The binder covers a mostly helical surface of a winged helix-turn-helix transcriptional regulator, where a band of aliphatic and aromatic side chains is bordered by charged ones. Everything said here about binding, structures and outcomes alike, is computed rather than measured.

Target sequence: MTSANLDATFSALADPTRRAILARLADGEASVMELAEPFAMSQPAISRHLKVLERAGLISRGRDAQRRPCRVEIEPLVEATDWLEGYRNTLESSFQRLDALLEEMKAKEKRARHTRPRR

Starting minibinder, 64 residues: MSANEKLLILVKALREPIGDPEEFAKLAPLPVPGPTPKTMGEIIDDIFDILETYVERKIAEENS

Co-folded model of the target and the binder:
């Protein structure tokens, strides 16, 4: 995994139309023609989005010379989730340490004032 | 349990530690320049939705 691969993935996904196209392709392959109608876009407009996605490695094309169906490639998305989980685990450790420190400070303040009264 | 059913469980398990994607995005220095935390949260949420849709389709294909 490299920073360049993640950058390409997130840059391609910064556009909500491209995310919607990928969501449709996750449910099954489709050609440019099949995508244009539900997105209310011209075929050239769809094709420009598909070129960005293909350059990022997020789609691939089938071998049908006329239809050229697009399929989602999930591997870069899985790599993005691995990175996000790894980052979350790092933050979780930091937050757990901070939370423990805050609880220590609260406990010390309570002891410095009074022990908890008996019922 | 099929391999795709196990993969769906794993995708959902990866999603849980992130929690609220918009709140996570406020904390994450992600490699994409410029997106707001709201937009980044949408990107994160959509990544998981795309993966879940893909794996659910593969499971459905196994069962057909």
């Amino acid at each position: 995994m490299t920073s360049a691969n993640l950058d390409a993935t997130f840059s391609a996904l910064a556009d909500p139309t491209r995310r919607a196209i990928l969501a449709r392709l996750a449910d099954g392959e489709a050609s440019v023609m099949e995508l244009a109608e539900p997105f209310a876009m011209s075929q050239p407009a769809i094709s420009r989005h598909l070129k960005v996605l293909e350059r990022a490695g997020l789609i691939s094309r089938g071998r049908d010379a006329q239809r050229r169906p697009c399929r989602v490639e999930i591997e870069p998305l899985v790599e993005a989730t691995d990175w996000l989980e790894g980052y979350r685990n790092t933050l979780e450790s930091s937050f757990q340490r901070l939370d423990a420190l805050l609880e220590e400070m609260k406990a010390k303040e309570k002891r410095a004032r009074h022990t908890r009264p008996r019922r | 349990m099929s391999a795709n059913e196990k993969l769906l469980i794993l995708v959902k398990a990866l999603r849980e530690p992130i929690g609220d994607p918009e709140e996570f995005a406020k904390l994450a220095p992600l490699p994409v320049p410029g997106p707001t935390p709201k937009t980044m949260g949408e990107i994160i949420d959509d990544i998981f939705d795309i993966l879940e849709t893909y794996v659910e389709r593969k499971i459905a294909e196994e069962n057909s």

The binder's third helix lies across target Phe10, Leu13, Arg19, Ala26 and Leu77. Its first two helices and a long loop cover the adjoining patch around target Trp83, Leu84, Tyr87 and Leu91. Each trial makes one or more replacements in the working design, the best variant so far, and is compared with it.

## Trial 1: I44M

I44M, in the third helix, is computed to be unfavorable. Methionine meets target Leu84 just as isoleucine does, but binder Val32 loses target Phe10 and binder Tyr54 loses target Ala26. The branched isoleucine, which stays, may seat the binder better.

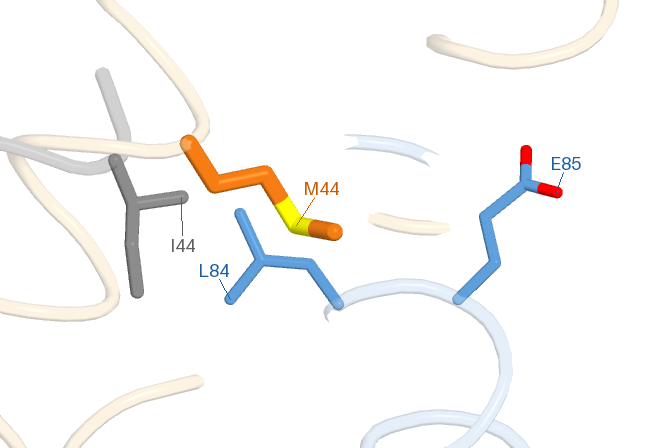
I44M beside target Leu84 and Glu85, with the old side chain gray, the new one orange and target residues blue. In every panel, a dashed line is a polar contact in that particular model; the text follows the consensus of the predictions, so the two can differ.

## Trial 2: I50V

I50V is predicted to destabilize the complex greatly and is dropped. From the third helix, binder Ile50 nestles among target Leu22, Ala23 and Leu77. With valine, no reliable binding mode emerges, which suggests that this hydrophobic spot needs isoleucine's extra carbon.

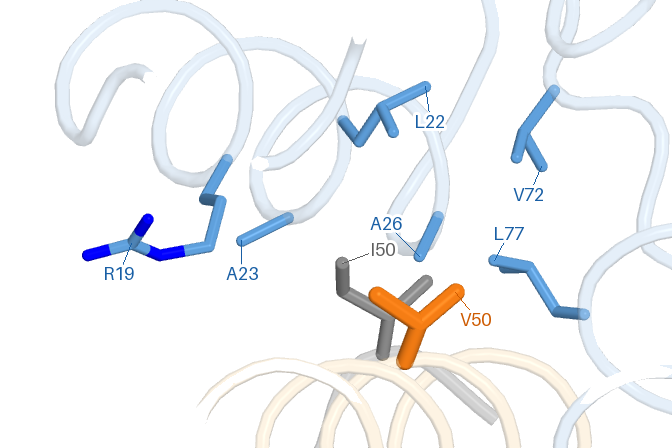
I50V laid onto the earlier pose, among target residues including Leu22, Ala23 and Leu77.

## Trial 3: P31V

The loop replacement P31V is computed to be highly unfavorable. Binder Pro31 rests against target Leu6, Phe10 and Trp83, whereas the valine variant cannot be placed with confidence. Proline is retained; its ring probably both shapes the loop and fits the aromatic side chains.

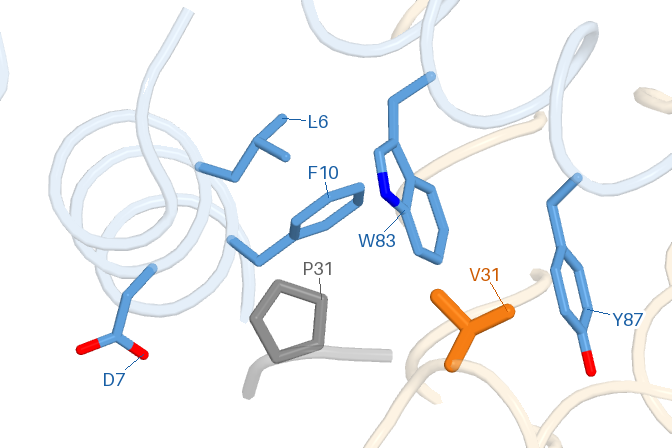
P31V laid onto the earlier pose, near target Leu6, Phe10 and Trp83.

## Trial 4: M40A, D46P, Y54H, R57L

Together, M40A, D46P, Y54H and R57L are predicted to destabilize the complex severely, and none is kept. The original third-helix residues reach target Phe10, Arg19, Ile74 and Asp27, respectively, among others. The variant has no dependable pose. A proline within the helix is a plausible cause, but the four effects cannot be separated.

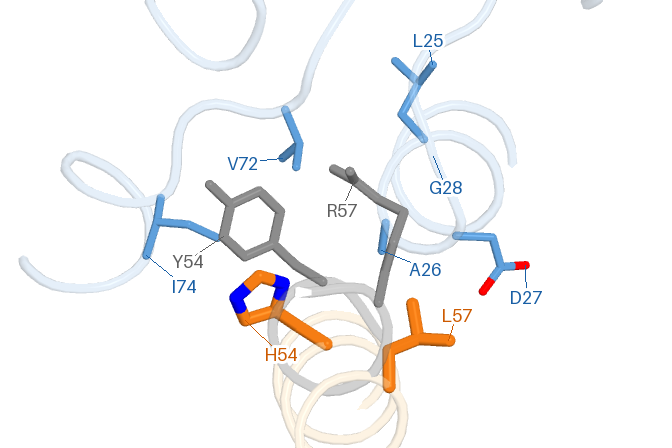
R57L and Y54H near target Ala26, Asp27, Val72 and Ile74.

## Trial 5: I18V

In the first helix, I18V is computed to be unfavorable, so isoleucine stays. Binder Ile18 leans on target Leu84, while valine only grazes target Arg88, and binder Phe24 loses target Tyr87. The shorter side chain may loosen this hydrophobic cluster.

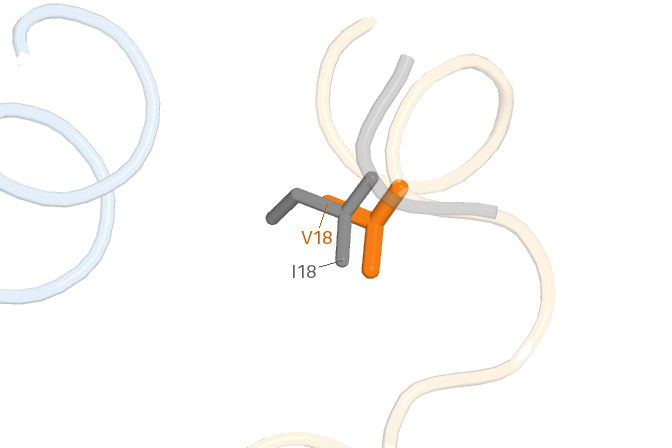
I18V with the old binder laid onto the new pose and no target residue close enough to draw.

## Trial 6: L27K

L27K, in the second helix, is predicted to stabilize the complex and enters the working design. Leucine touches target Leu91 and Phe95, whereas lysine finds no consistent partner. The contacts do not explain the gain.

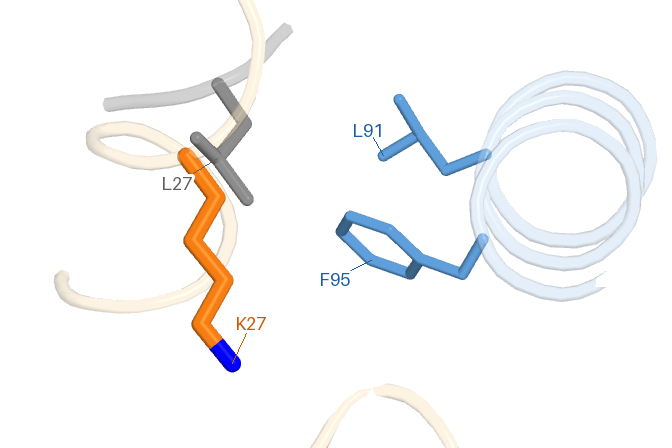
L27K beside target Leu91 and Phe95.

## Trial 7: D46Y

D46Y is computed to be strongly unfavorable and is discarded. Binder Asp46, in the third helix, lies against target Arg19 and forms a salt bridge with it. The tyrosine variant's placement is uncertain, plausibly because a bulky neutral ring cannot supply that charge pairing.

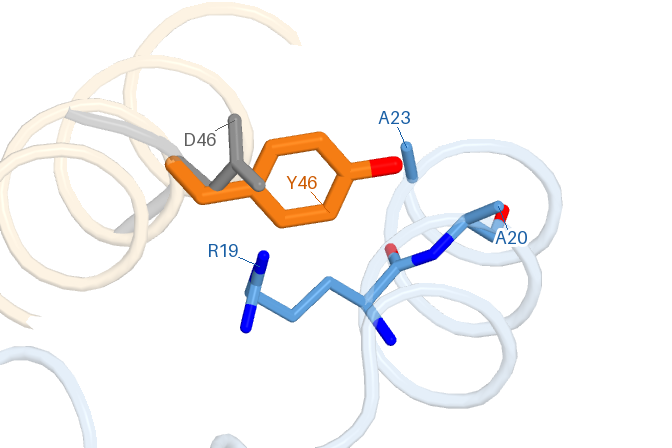
D46Y laid onto the earlier pose, near target Arg19, Ala20 and Ala23.

## Trial 8: R57M

R57M is predicted to destabilize the complex sharply, so arginine remains. Late in the third helix, binder Arg57 hydrogen-bonds to the backbone of target Ala26 and Asp27. Methionine's side chain has no hydrogen-bond donor, which may be why no convincing complex is modelled.

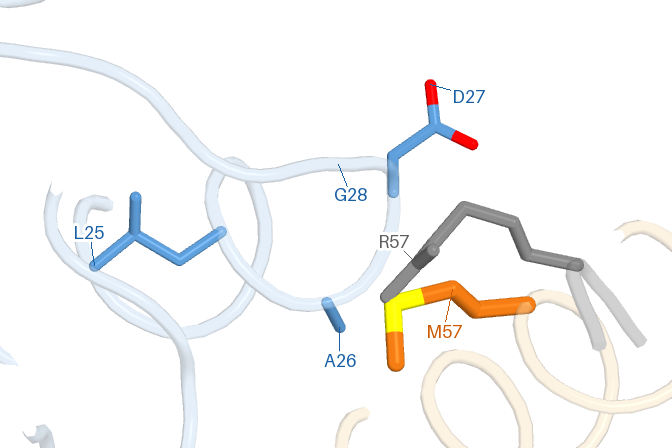
R57M laid onto the earlier pose, near target Ala26, Asp27 and Gly28.

## Trial 9: F48Y

F48Y is computed to be neutral and is not adopted. Either ring at this third-helix position sits against target Thr81, and the added hydroxyl gains no hydrogen bond to the target.

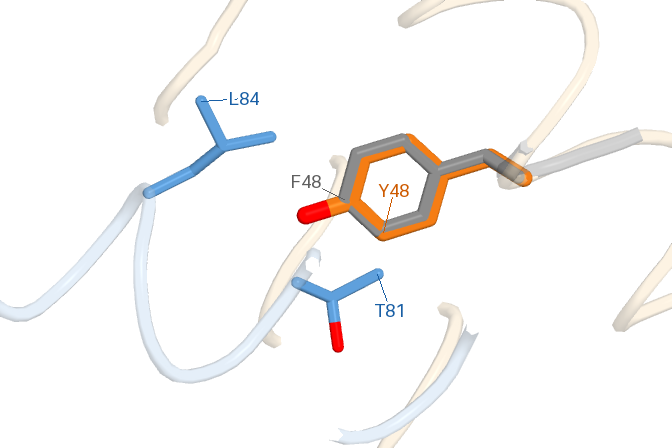
F48Y beside target Thr81 and Leu84.

## Trial 10: L10K

L10K is computed to be favorable and is carried forward. Binder Leu10, in the first helix, has no lasting contact with the target, but lysine forms a salt bridge with target Asp82. The gain likely comes from adding a charge pair at a previously unused position.

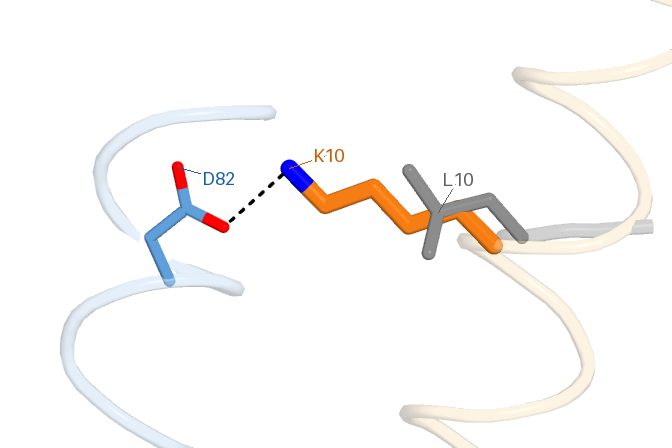
L10K beside target Asp82.

## Trial 11: L14Y

One helical turn along, L14Y is predicted to stabilize the complex and joins the working design. Tyrosine preserves leucine's contacts with target Thr81 and Glu85, and adds packing and a hydrogen bond with target Asp82. A ring with a polar tip appears to suit this acidic edge.

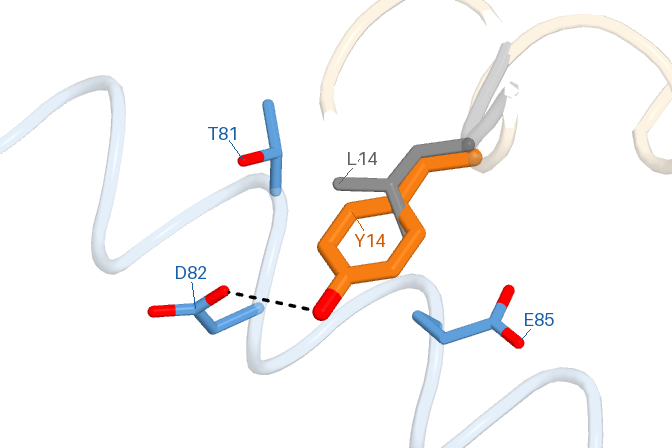
L14Y beside target Thr81, Asp82 and Glu85.

## Trial 12: F24Q

F24Q, in the second helix, is computed to be very unfavorable and is rejected. Phenylalanine presses against target Arg88 and Leu91, and glutamine holds neither. The binder shifts, and its Tyr14 loses target Thr81 and Asp82, hydrogen bond included. The ring therefore seems to anchor this side of the interface.

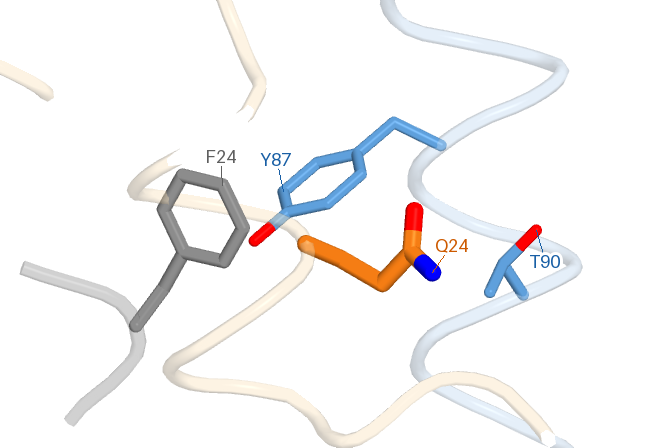
F24Q with the old binder laid onto the new pose, near target Tyr87 and Thr90.

## Trial 13: A28I

A28I is predicted to leave stability about the same, and the working design is unchanged. This loop position keeps target Tyr87 and trades target Leu91 for Trp83, while binder Pro29 loses a backbone hydrogen bond to target Tyr87. The gains and losses may cancel.

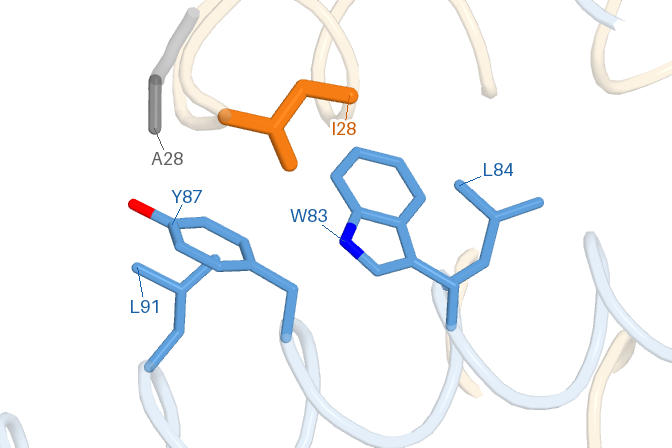
A28I among target Trp83, Leu84, Tyr87 and Leu91.

## Trial 14: P17A

In the first helix, P17A is computed to make little difference and is set aside. Both residues touch target Arg88. Binder Ile18, Val32 and Pro33 pick up target Leu84, Leu6 and Asp7, respectively, yet the extra contacts bring no clear benefit.

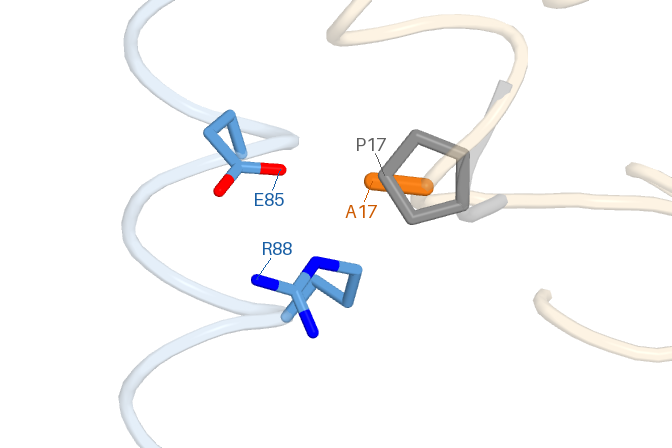
P17A beside target Glu85 and Arg88.

## Trial 15: Y14R, F24Y, Y54M, R57N

The combination of Y14R, F24Y, Y54M and R57N is predicted to destabilize the complex greatly and is dropped. It alters all three helices, removing side chains that hydrogen-bond to target Asp82 and Ala26 and changing rings that meet target Leu91 and Ile74. No trustworthy pose results, and no single replacement can be blamed.

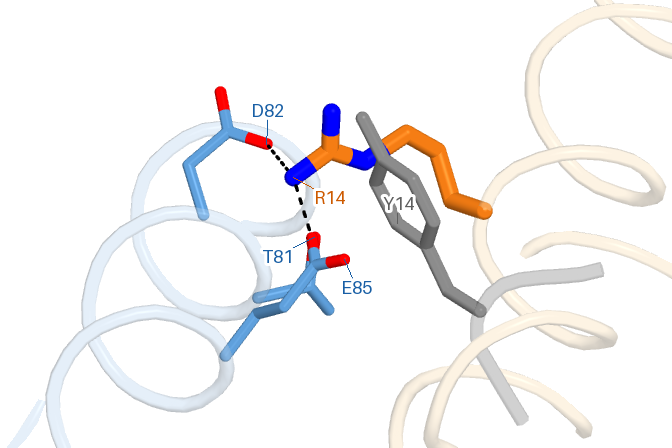
Y14R near target Thr81, Asp82 and Glu85.

## Trial 16: T53S

T53S is computed to be roughly neutral, and threonine stays. Binder Thr53, in the third helix, touches target Ala26 and Asp27, while serine makes no regular contact. That packing apparently contributes little.

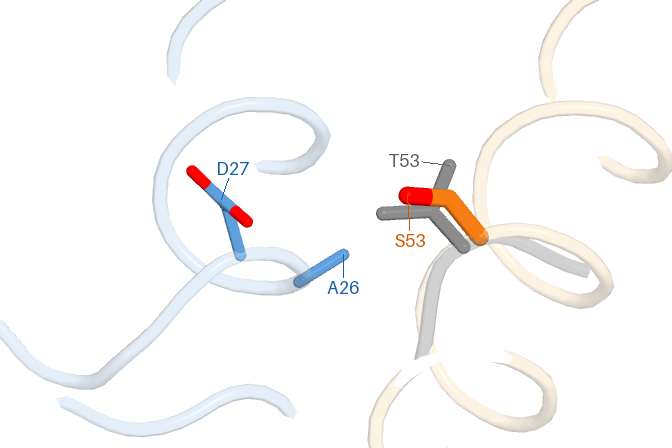
T53S beside target Ala26 and Asp27.

## Trial 17: Y14L, P17A, A28I, P35L

As a set, Y14L, P17A, A28I and P35L are predicted to stabilize the complex, and all four are kept. Binder Leu14 gives up target Asp82, Ala17 retains target Arg88, Ile28 exchanges target Leu91 for Trp83, and Leu35, in the loop, brushes target Ala14.

Elsewhere, binder Ile18, Phe24 and Lys27 gain target Arg88, Leu84 and Leu91, respectively, while binder Pro29 loses its hydrogen bond and Leu30 and Phe48 lose some packing. P17A and A28I are each neutral alone, so the benefit may come from the other replacements or from the combination.

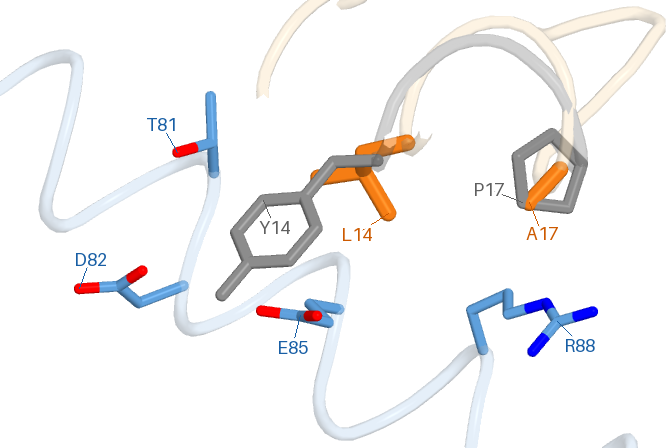
Y14L and P17A near target Thr81, Asp82, Glu85 and Arg88.

## Trial 18: P29I, P31N, I43Y, R57Y

Combining P29I, P31N, I43Y and R57Y is computed to be highly unfavorable, and none is retained. The two loop positions let go of target Tyr87, Phe10 and Trp83. In the third helix, binder Tyr43 lacks isoleucine's contacts with target Leu13 and Arg19, and Tyr57 lacks the hydrogen bond to target Ala26. Any of these losses could contribute.

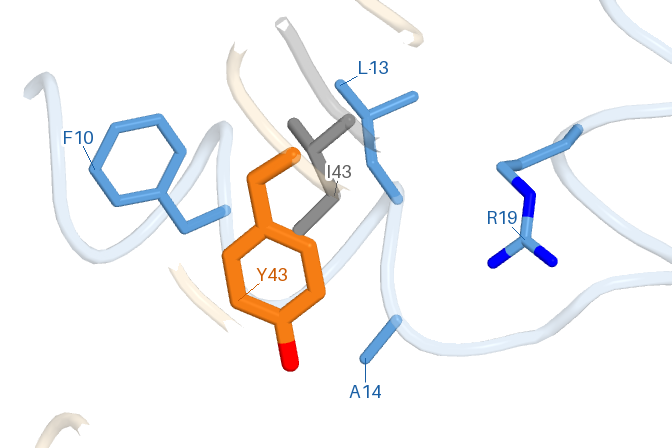
I43Y among target Phe10, Leu13, Ala14 and Arg19.

## Trial 19: P29M

P29M is predicted to have little effect on stability and is not taken up. The loop residue swaps packing against target Tyr87 for a backbone hydrogen bond to it, while binder Phe24 loses target Leu84, seemingly an even exchange.

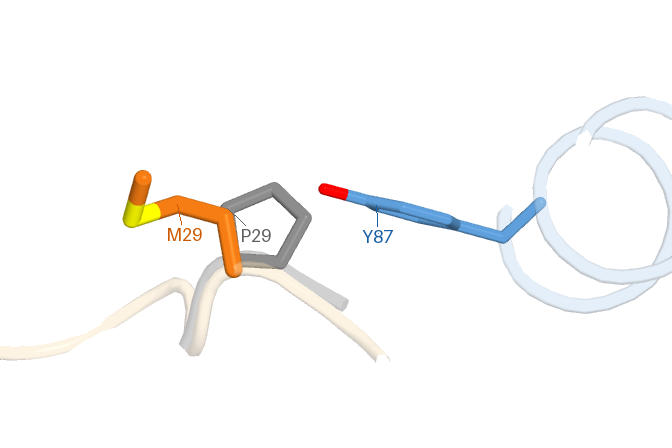
P29M beside target Tyr87.

## The resulting design

The best design overall is that of trial 17, computed to be far more favorable than the start. It carries L10K, P17A, L27K, A28I and P35L, with position 14 back at leucine.

Final sequence: MSANEKLLIKVKALREAIGDPEEFAKKIPLPVPGLTPKTMGEIIDDIFDILETYVERKIAEENS

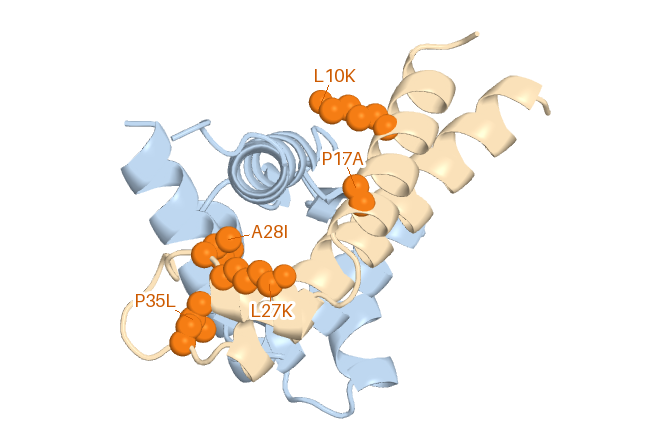
The whole final complex, with the target pale blue, the binder pale orange and side chains that differ from the start as orange spheres.

## What this target wants

The predictions favor a helix that lays hydrophobic side chains, here binder Ile43, Ile47, Ile50, Leu51 and Tyr54, along the surface from target Phe10 to Ile74. Single replacements support isoleucine at binder positions 18, 44 and especially 50, phenylalanine at 24, and proline at 31 against target Phe10 and Trp83.

Around this core, they favor matched polar partners: binder Asp46 for target Arg19, binder Arg57 for the backbone of target Ala26, and binder Lys10 for target Asp82. Lysine is preferred to leucine at binder position 27, and 14 accommodates leucine or tyrosine, with tyrosine ahead in the direct comparison. Positions 17, 28, 29, 48 and 53 tolerate the single replacements tried.

The predictions argue against shortening binder Ile18 or Ile50, putting methionine at 44 or valine at 31, exchanging the Phe24 ring for a polar chain, and removing the charged groups at 46 and 57.